# An antibody against a Croceibacterium cupin

A histidine set in a glutamate-rich loop is the landmark of this site on a Cupin type-2 domain-containing protein from Croceibacterium. The binder is an antibody Fv, numbered sequentially along each chain.

Target: MAVFNKDIIAQTTKNTHWQKEVYYDEQCQIVMMHIEPGMDIGEETHEADQTTFFVSGEGQAVIDGSKTKVSENHLIVIPKGANHNIINKGDEPLKLFTIYSPPAEPEGVSFKTKEEAEEAEDD

Starting design: VH: EVQLVESGGGLVQPGGSLRLSCAASGFTISSSYIHWVRQAPGKGLEWVASINPRTGGTSYADSVKGRFTISADTSKNTAYLQMNSLRAEDTAVYYCARASHVKGYFGRLTLIIDYWGQGTLVTVSS VL: DIQMTQSPSSLSASVGDRVTITCRASQSIRKYLAWYQQKPGKAPKLLIYSADKLYSGVPSRFSGSRSGTDFTLTISSLQPEDFATYYCQQNKNSPYTFGQGTKVEIK

All structures and outcomes here are computed, not measured. Each candidate is built on, and compared with, the best design so far, called the template. Binder residues are marked VH or VL; unmarked residues, such as the landmark His46, are the target's.

## VH T58A + VL N93Q

VH Thr58 (CDR-H2) makes a backbone-to-backbone hydrogen bond with Asp64, and VL Asn93 (CDR-L3) grazes Glu43. With these edits, contact with the target should strengthen, and the candidate becomes the template. Alanine keeps the bond, which needs no side chain. The longer glutamine rests against Glu43, a possible source of the gain.

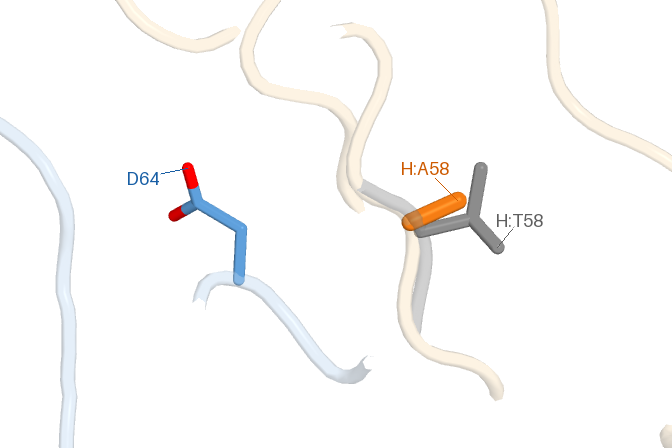
VH T58A beside Asp64, with the old side chain gray, the new one orange and target residues blue. In every panel, a dashed line is a polar contact in that particular model; the text goes by what most predictions agree on, which may be fewer bonds.

## VH Y105G + VL Y96F

VH Tyr105 (CDR-H3) lies against Pro106 and Glu121, while VL Tyr96 (CDR-L3) hydrogen-bonds to Glu43. The predicted effect on binding is unfavorable. Neither replacement keeps a steady contact, and VL Arg30 loses its salt bridges to Glu118 and Asp122. Glycine may also loosen the loop.

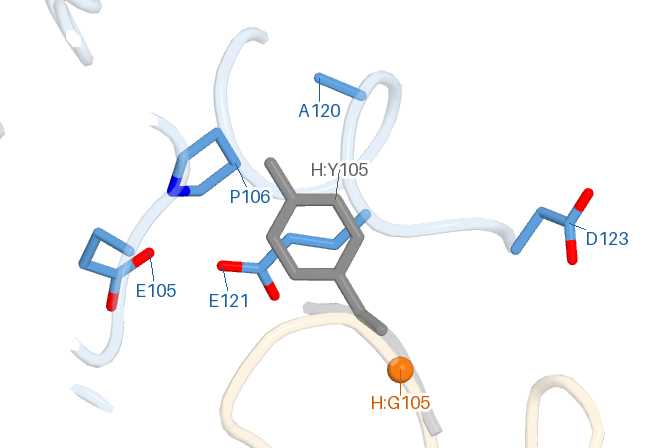
VH Y105G near Pro106 and Glu121.

## VH Y105L + VH L109R

VH Tyr105 is edited along with VH Leu109 (CDR-H3), which lies along Thr45, His46 and Glu47 and bonds backbone to backbone with Thr45. As modeled, the pair impairs binding severely. The new leucine touches only Glu121. Arginine pairs with Glu47, but VH Lys103 loses that partner and the Thr45 backbone bond disappears, probably a poor trade.

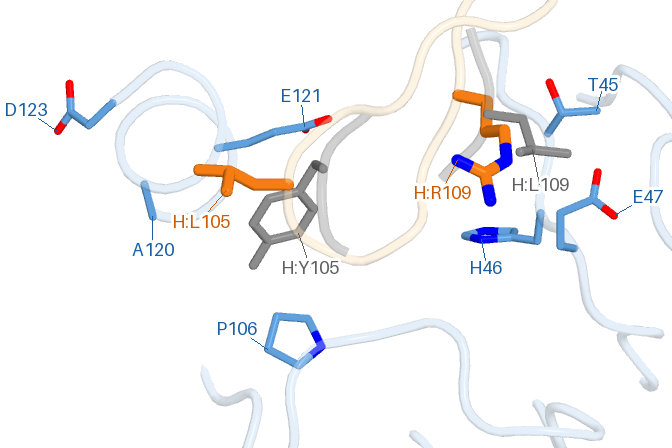
VH L109R and Y105L with Thr45, His46, Glu47 and Glu121.

## VH Y105R + VL K31N

VH Tyr105 covers Pro106 and Glu121; VL Lys31 (CDR-L1) only brushes Glu121 and Asp122. Predicted binding declines. Arginine reaches the backbones of Glu121 and Asp123, while asparagine holds nothing steadily. VH Phe106 slips off Ala104 and Glu105, which may outweigh the new bonds.

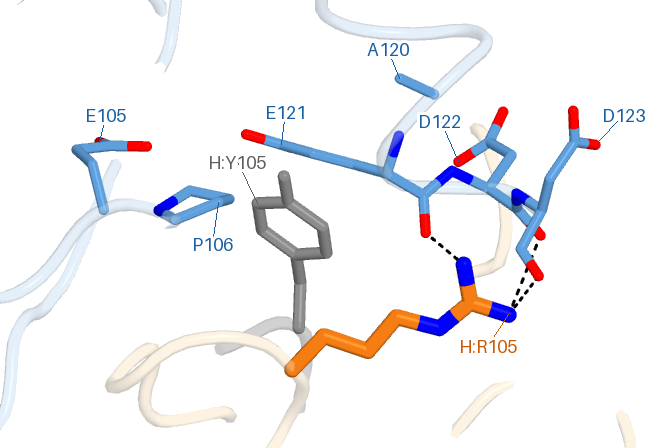
VH Y105R near Glu121 and Asp123.

## VH F106Y + VL Y96D

VH Phe106 (CDR-H3) sits on Ala104, Glu105 and Pro106, and VL Tyr96 bonds to Glu43. Contact with the target should stay about as strong, and the template stands. Tyrosine still covers Glu105 and Pro106. Aspartate makes no steady contact, but VL Ser94 gains a bond to Glu43, perhaps compensating.

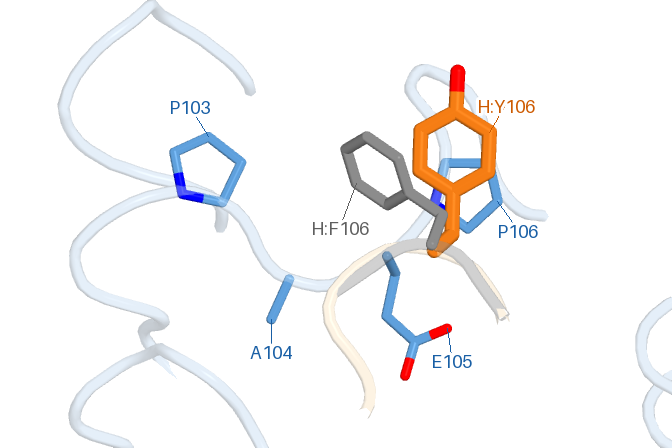
VH F106Y with Ala104, Glu105 and Pro106.

## VH F106L + VL K31R

These edits replace the VH ring over Pro106 and the VL lysine skimming Glu121 and Asp122. The computed call is strongly unfavorable, and the complex cannot be placed reliably. Since tyrosine was tolerated, VH position 106 may need an aromatic face against the proline, though the VL edit could contribute.

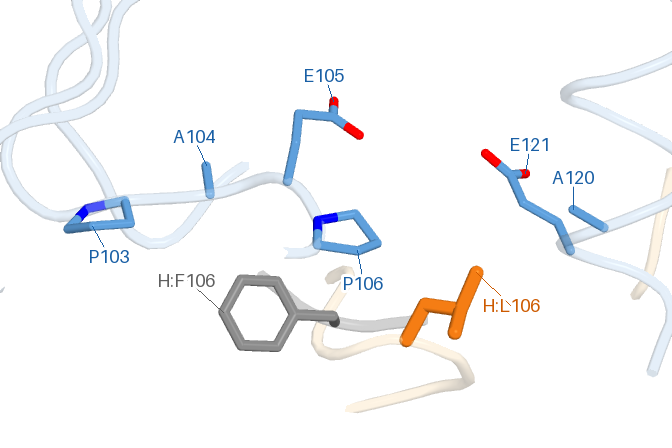
VH F106L near Ala104, Glu105 and Pro106.

## VH N52Y + VH R108S

VH Asn52 (CDR-H2) hydrogen-bonds to Asp64. VH Arg108 (CDR-H3) leans on His46 and forms salt bridges with Glu44, Glu105 and Glu121. In the model, this candidate appears to impair binding. Tyrosine touches Asp64 without bonding, and serine hardly reaches Thr45 and His46. Leaving the clustered glutamates without their positive partner is a likely cost.

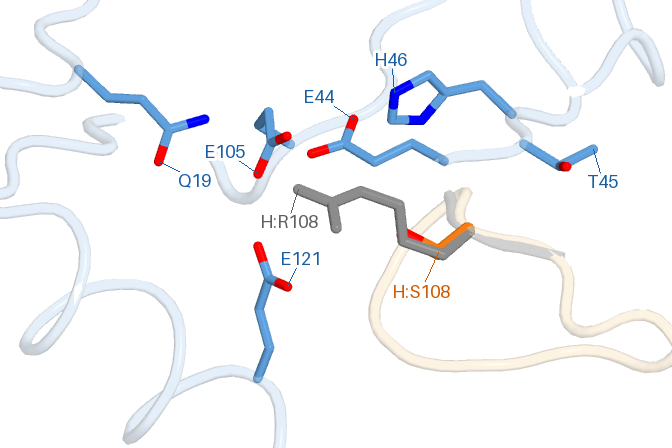
VH R108S amid Glu44, His46, Glu105 and Glu121.

## VH N52R + VH L109N

VH Asn52 holds Asp64, and VH Leu109 lines the His46 loop. Binding is predicted to decline. Arginine gains a salt bridge with Asp64 and a bond to the Lys80 backbone. Asparagine keeps the Thr45 backbone bond but gives up leucine's packing, and VH Lys103 again loses Glu47. Those losses seem to outweigh the gains.

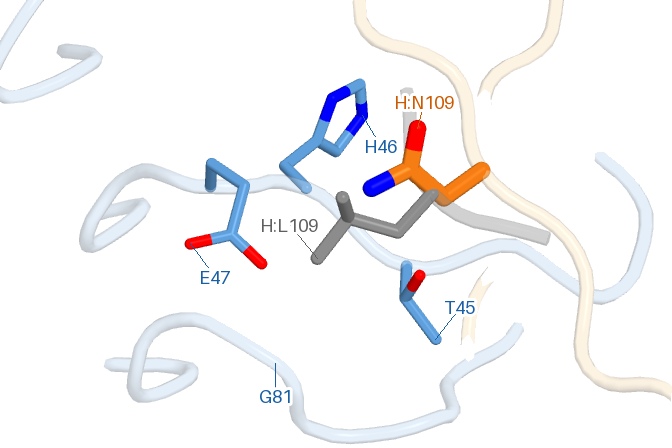
VH L109N beside Thr45, His46 and Glu47.

## VH N52L + VH R108F + VH L109A

Together these edits replace the VH side chains that bond to Asp64, bridge the glutamate cluster and line the His46 loop. Contact with the target should weaken sharply. No trustworthy arrangement emerges, plausibly because nonpolar groups cannot satisfy the acids and alanine covers little surface.

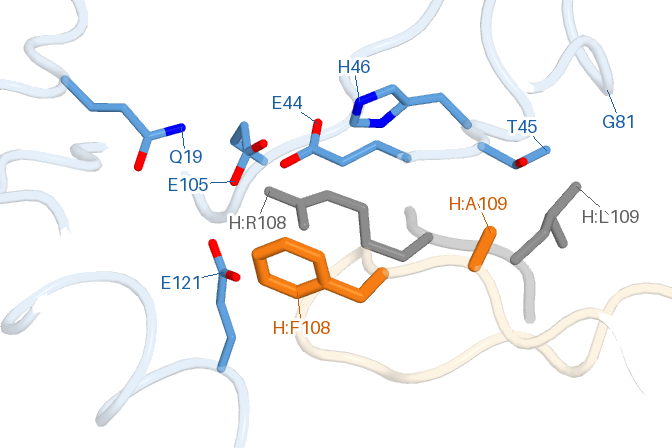
VH R108F and L109A, laid onto the earlier design's pose, near Glu44, His46, Glu105 and Glu121.

## VH H101L + VH L111I

In CDR-H3, VH His101 touches Gly81 and bonds to its backbone, while VH Leu111 has no steady contact. The predicted effect is favorable, making this the template. The new leucine only skims Thr45 and Gly81, and isoleucine settles against Asn83. The histidine's bond looks dispensable, and the branched isoleucine may fit better, but neither edit is tested alone.

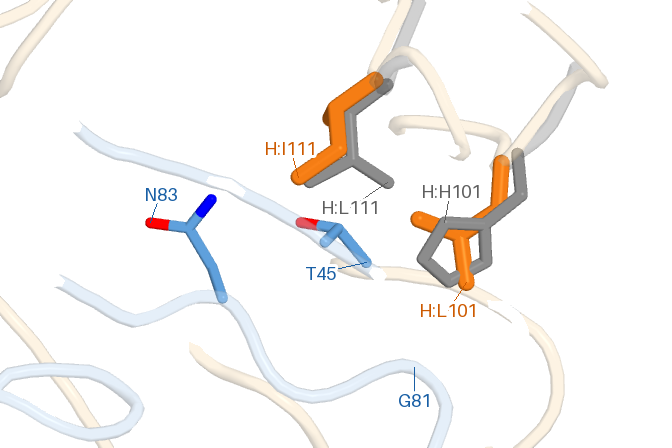
VH H101L and L111I with Thr45, Gly81 and Asn83.

## VL Y32R + VL Y55Q + VL S94T

VL Tyr32 (CDR-L1) and VL Tyr55 (CDR-L2) have no lasting contact; VL Ser94 (CDR-L3) bonds to Glu43 through its backbone. Modeled binding appears essentially unaffected, so the template stays. Arginine and glutamine remain unengaged. Threonine adds a side-chain bond to Glu43, perhaps offset as VL Tyr96 lets go of Glu43 and VL Arg30 of Asp122.

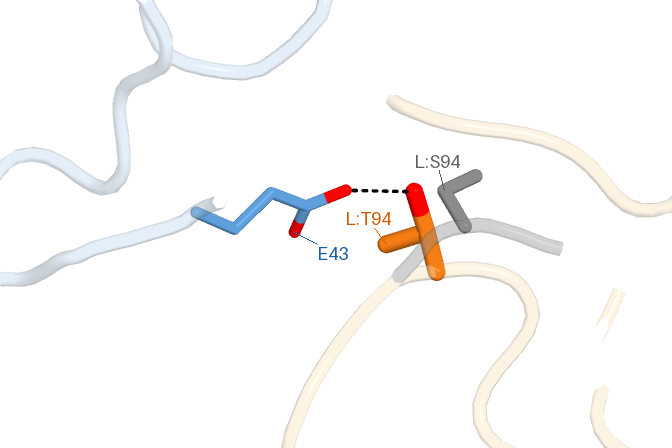
VL S94T beside Glu43.

## VH G57H + VH Y105R + VH R108L

VH Gly57 (CDR-H2) grazes Asp64, VH Tyr105 covers Pro106 and Glu121, and VH Arg108 bridges the glutamates. Predicted binding falls steeply. Histidine reaches Ile63, Asp64 and Ser66, but VH Ala58 loses its backbone bond. Leucine packs into the cluster without a charge. The new arginine pairs with Glu105 and Glu121, yet apparently cannot stand in for VH Arg108.

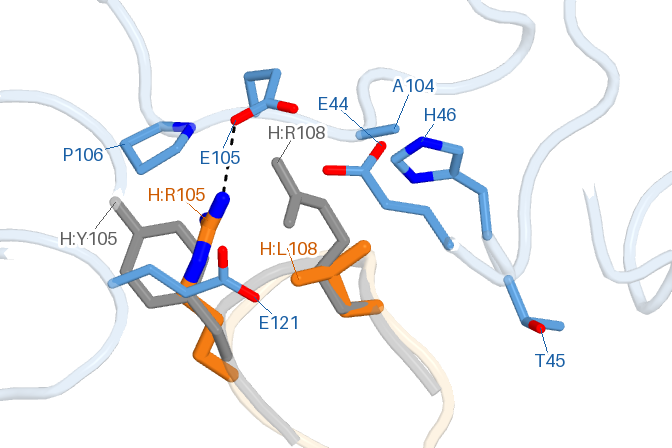
VH R108L and Y105R among Glu44, His46, Glu105 and Glu121.

## VH G56R + VH G104I + VL S94T

VH Gly56 (CDR-H2) and VH Gly104 (CDR-H3) make no steady contact, and VL Ser94 offers Glu43 its backbone. Contact with the target should strengthen, and the candidate becomes the template. Threonine again bonds to Glu43, and VL Arg30 draws against Glu121 while VH Tyr105 and VH Ile111 disengage. Neither glycine replacement holds the target, so contacts explain little; stiffer loops or added positive charge might help.

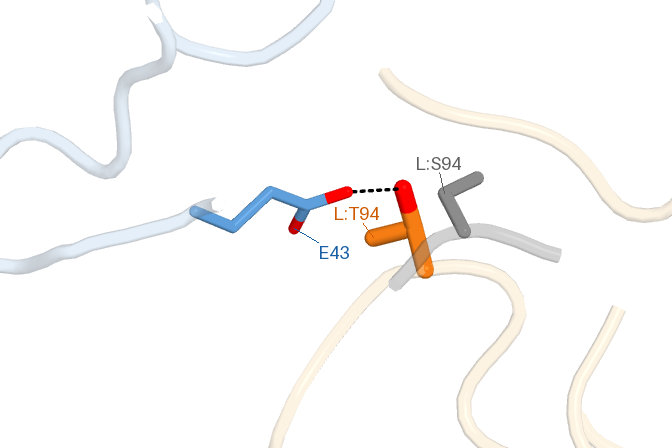
VL S94T next to Glu43.

## VH Y33R + VH L109Y

VH Tyr33 (CDR-H1) bonds to Asp64 and the backbones of Gly81 and Asn83; VH Leu109 lines the His46 loop. The computed call is unfavorable. Arginine forms a salt bridge with Asp64 but loses the packing there and the Asn83 bond. The new tyrosine keeps leucine's contacts and adds Lys80 and Gly81, so suspicion falls more on the arginine.

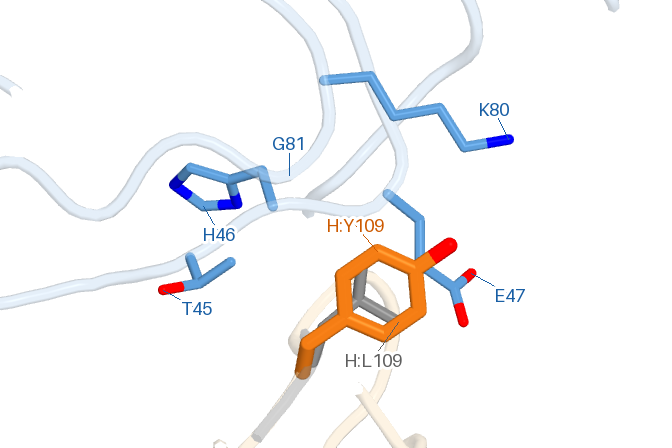
VH L109Y with Thr45, His46, Glu47, Lys80 and Gly81.

## The resulting design

The best design carries VH G56R + T58A + H101L + G104I + L111I and VL N93Q + S94T. It is predicted to bind far better than the start, with a confidently modeled interface.

Final design: VH: EVQLVESGGGLVQPGGSLRLSCAASGFTISSSYIHWVRQAPGKGLEWVASINPRTRGASYADSVKGRFTISADTSKNTAYLQMNSLRAEDTAVYYCARASLVKIYFGRLTIIIDYWGQGTLVTVSS VL: DIQMTQSPSSLSASVGDRVTITCRASQSIRKYLAWYQQKPGKAPKLLIYSADKLYSGVPSRFSGSRSGTDFTLTISSLQPEDFATYYCQQNKQTPYTFGQGTKVEIK

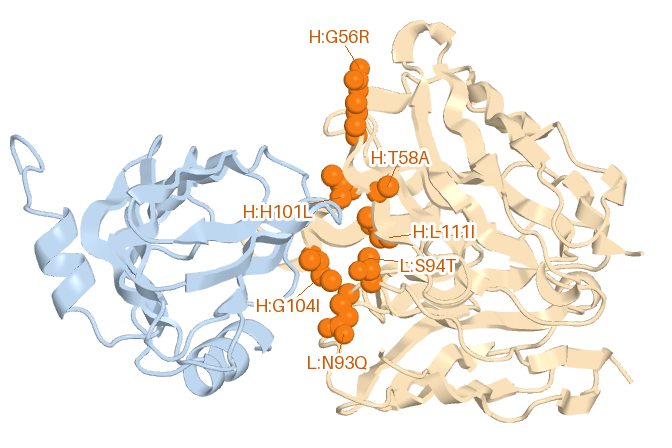
The whole final complex, target pale blue and binder pale orange, with side chains that differ from the start as orange spheres.

## What this target wants

The predictions favor keeping the CDR-H3 core: an arginine at VH 108 among Glu44, Glu105 and Glu121, an aromatic ring at VH 106 over Pro106, and a leucine at VH 109 along the His46 loop, with VH Lys103 meeting Glu47. VH Tyr105 is safer retained too, although its contacts come and go.

Around that core, they favor VH Tyr33 and VH Asn52 as neutral hydrogen-bond partners for Asp64, polar VL Gln93 and VL Thr94 at Glu43, and VL Arg30 and VL Arg66 beside Glu121 and Asp122.

Because edits came in groups, each preference is an inference. The patterns to avoid are removing the charge at VH 108, losing the ring at VH 106, and trading fitted side chains for arginine simply because the target is acidic. Every gain came from edits at the margins that left the core in place.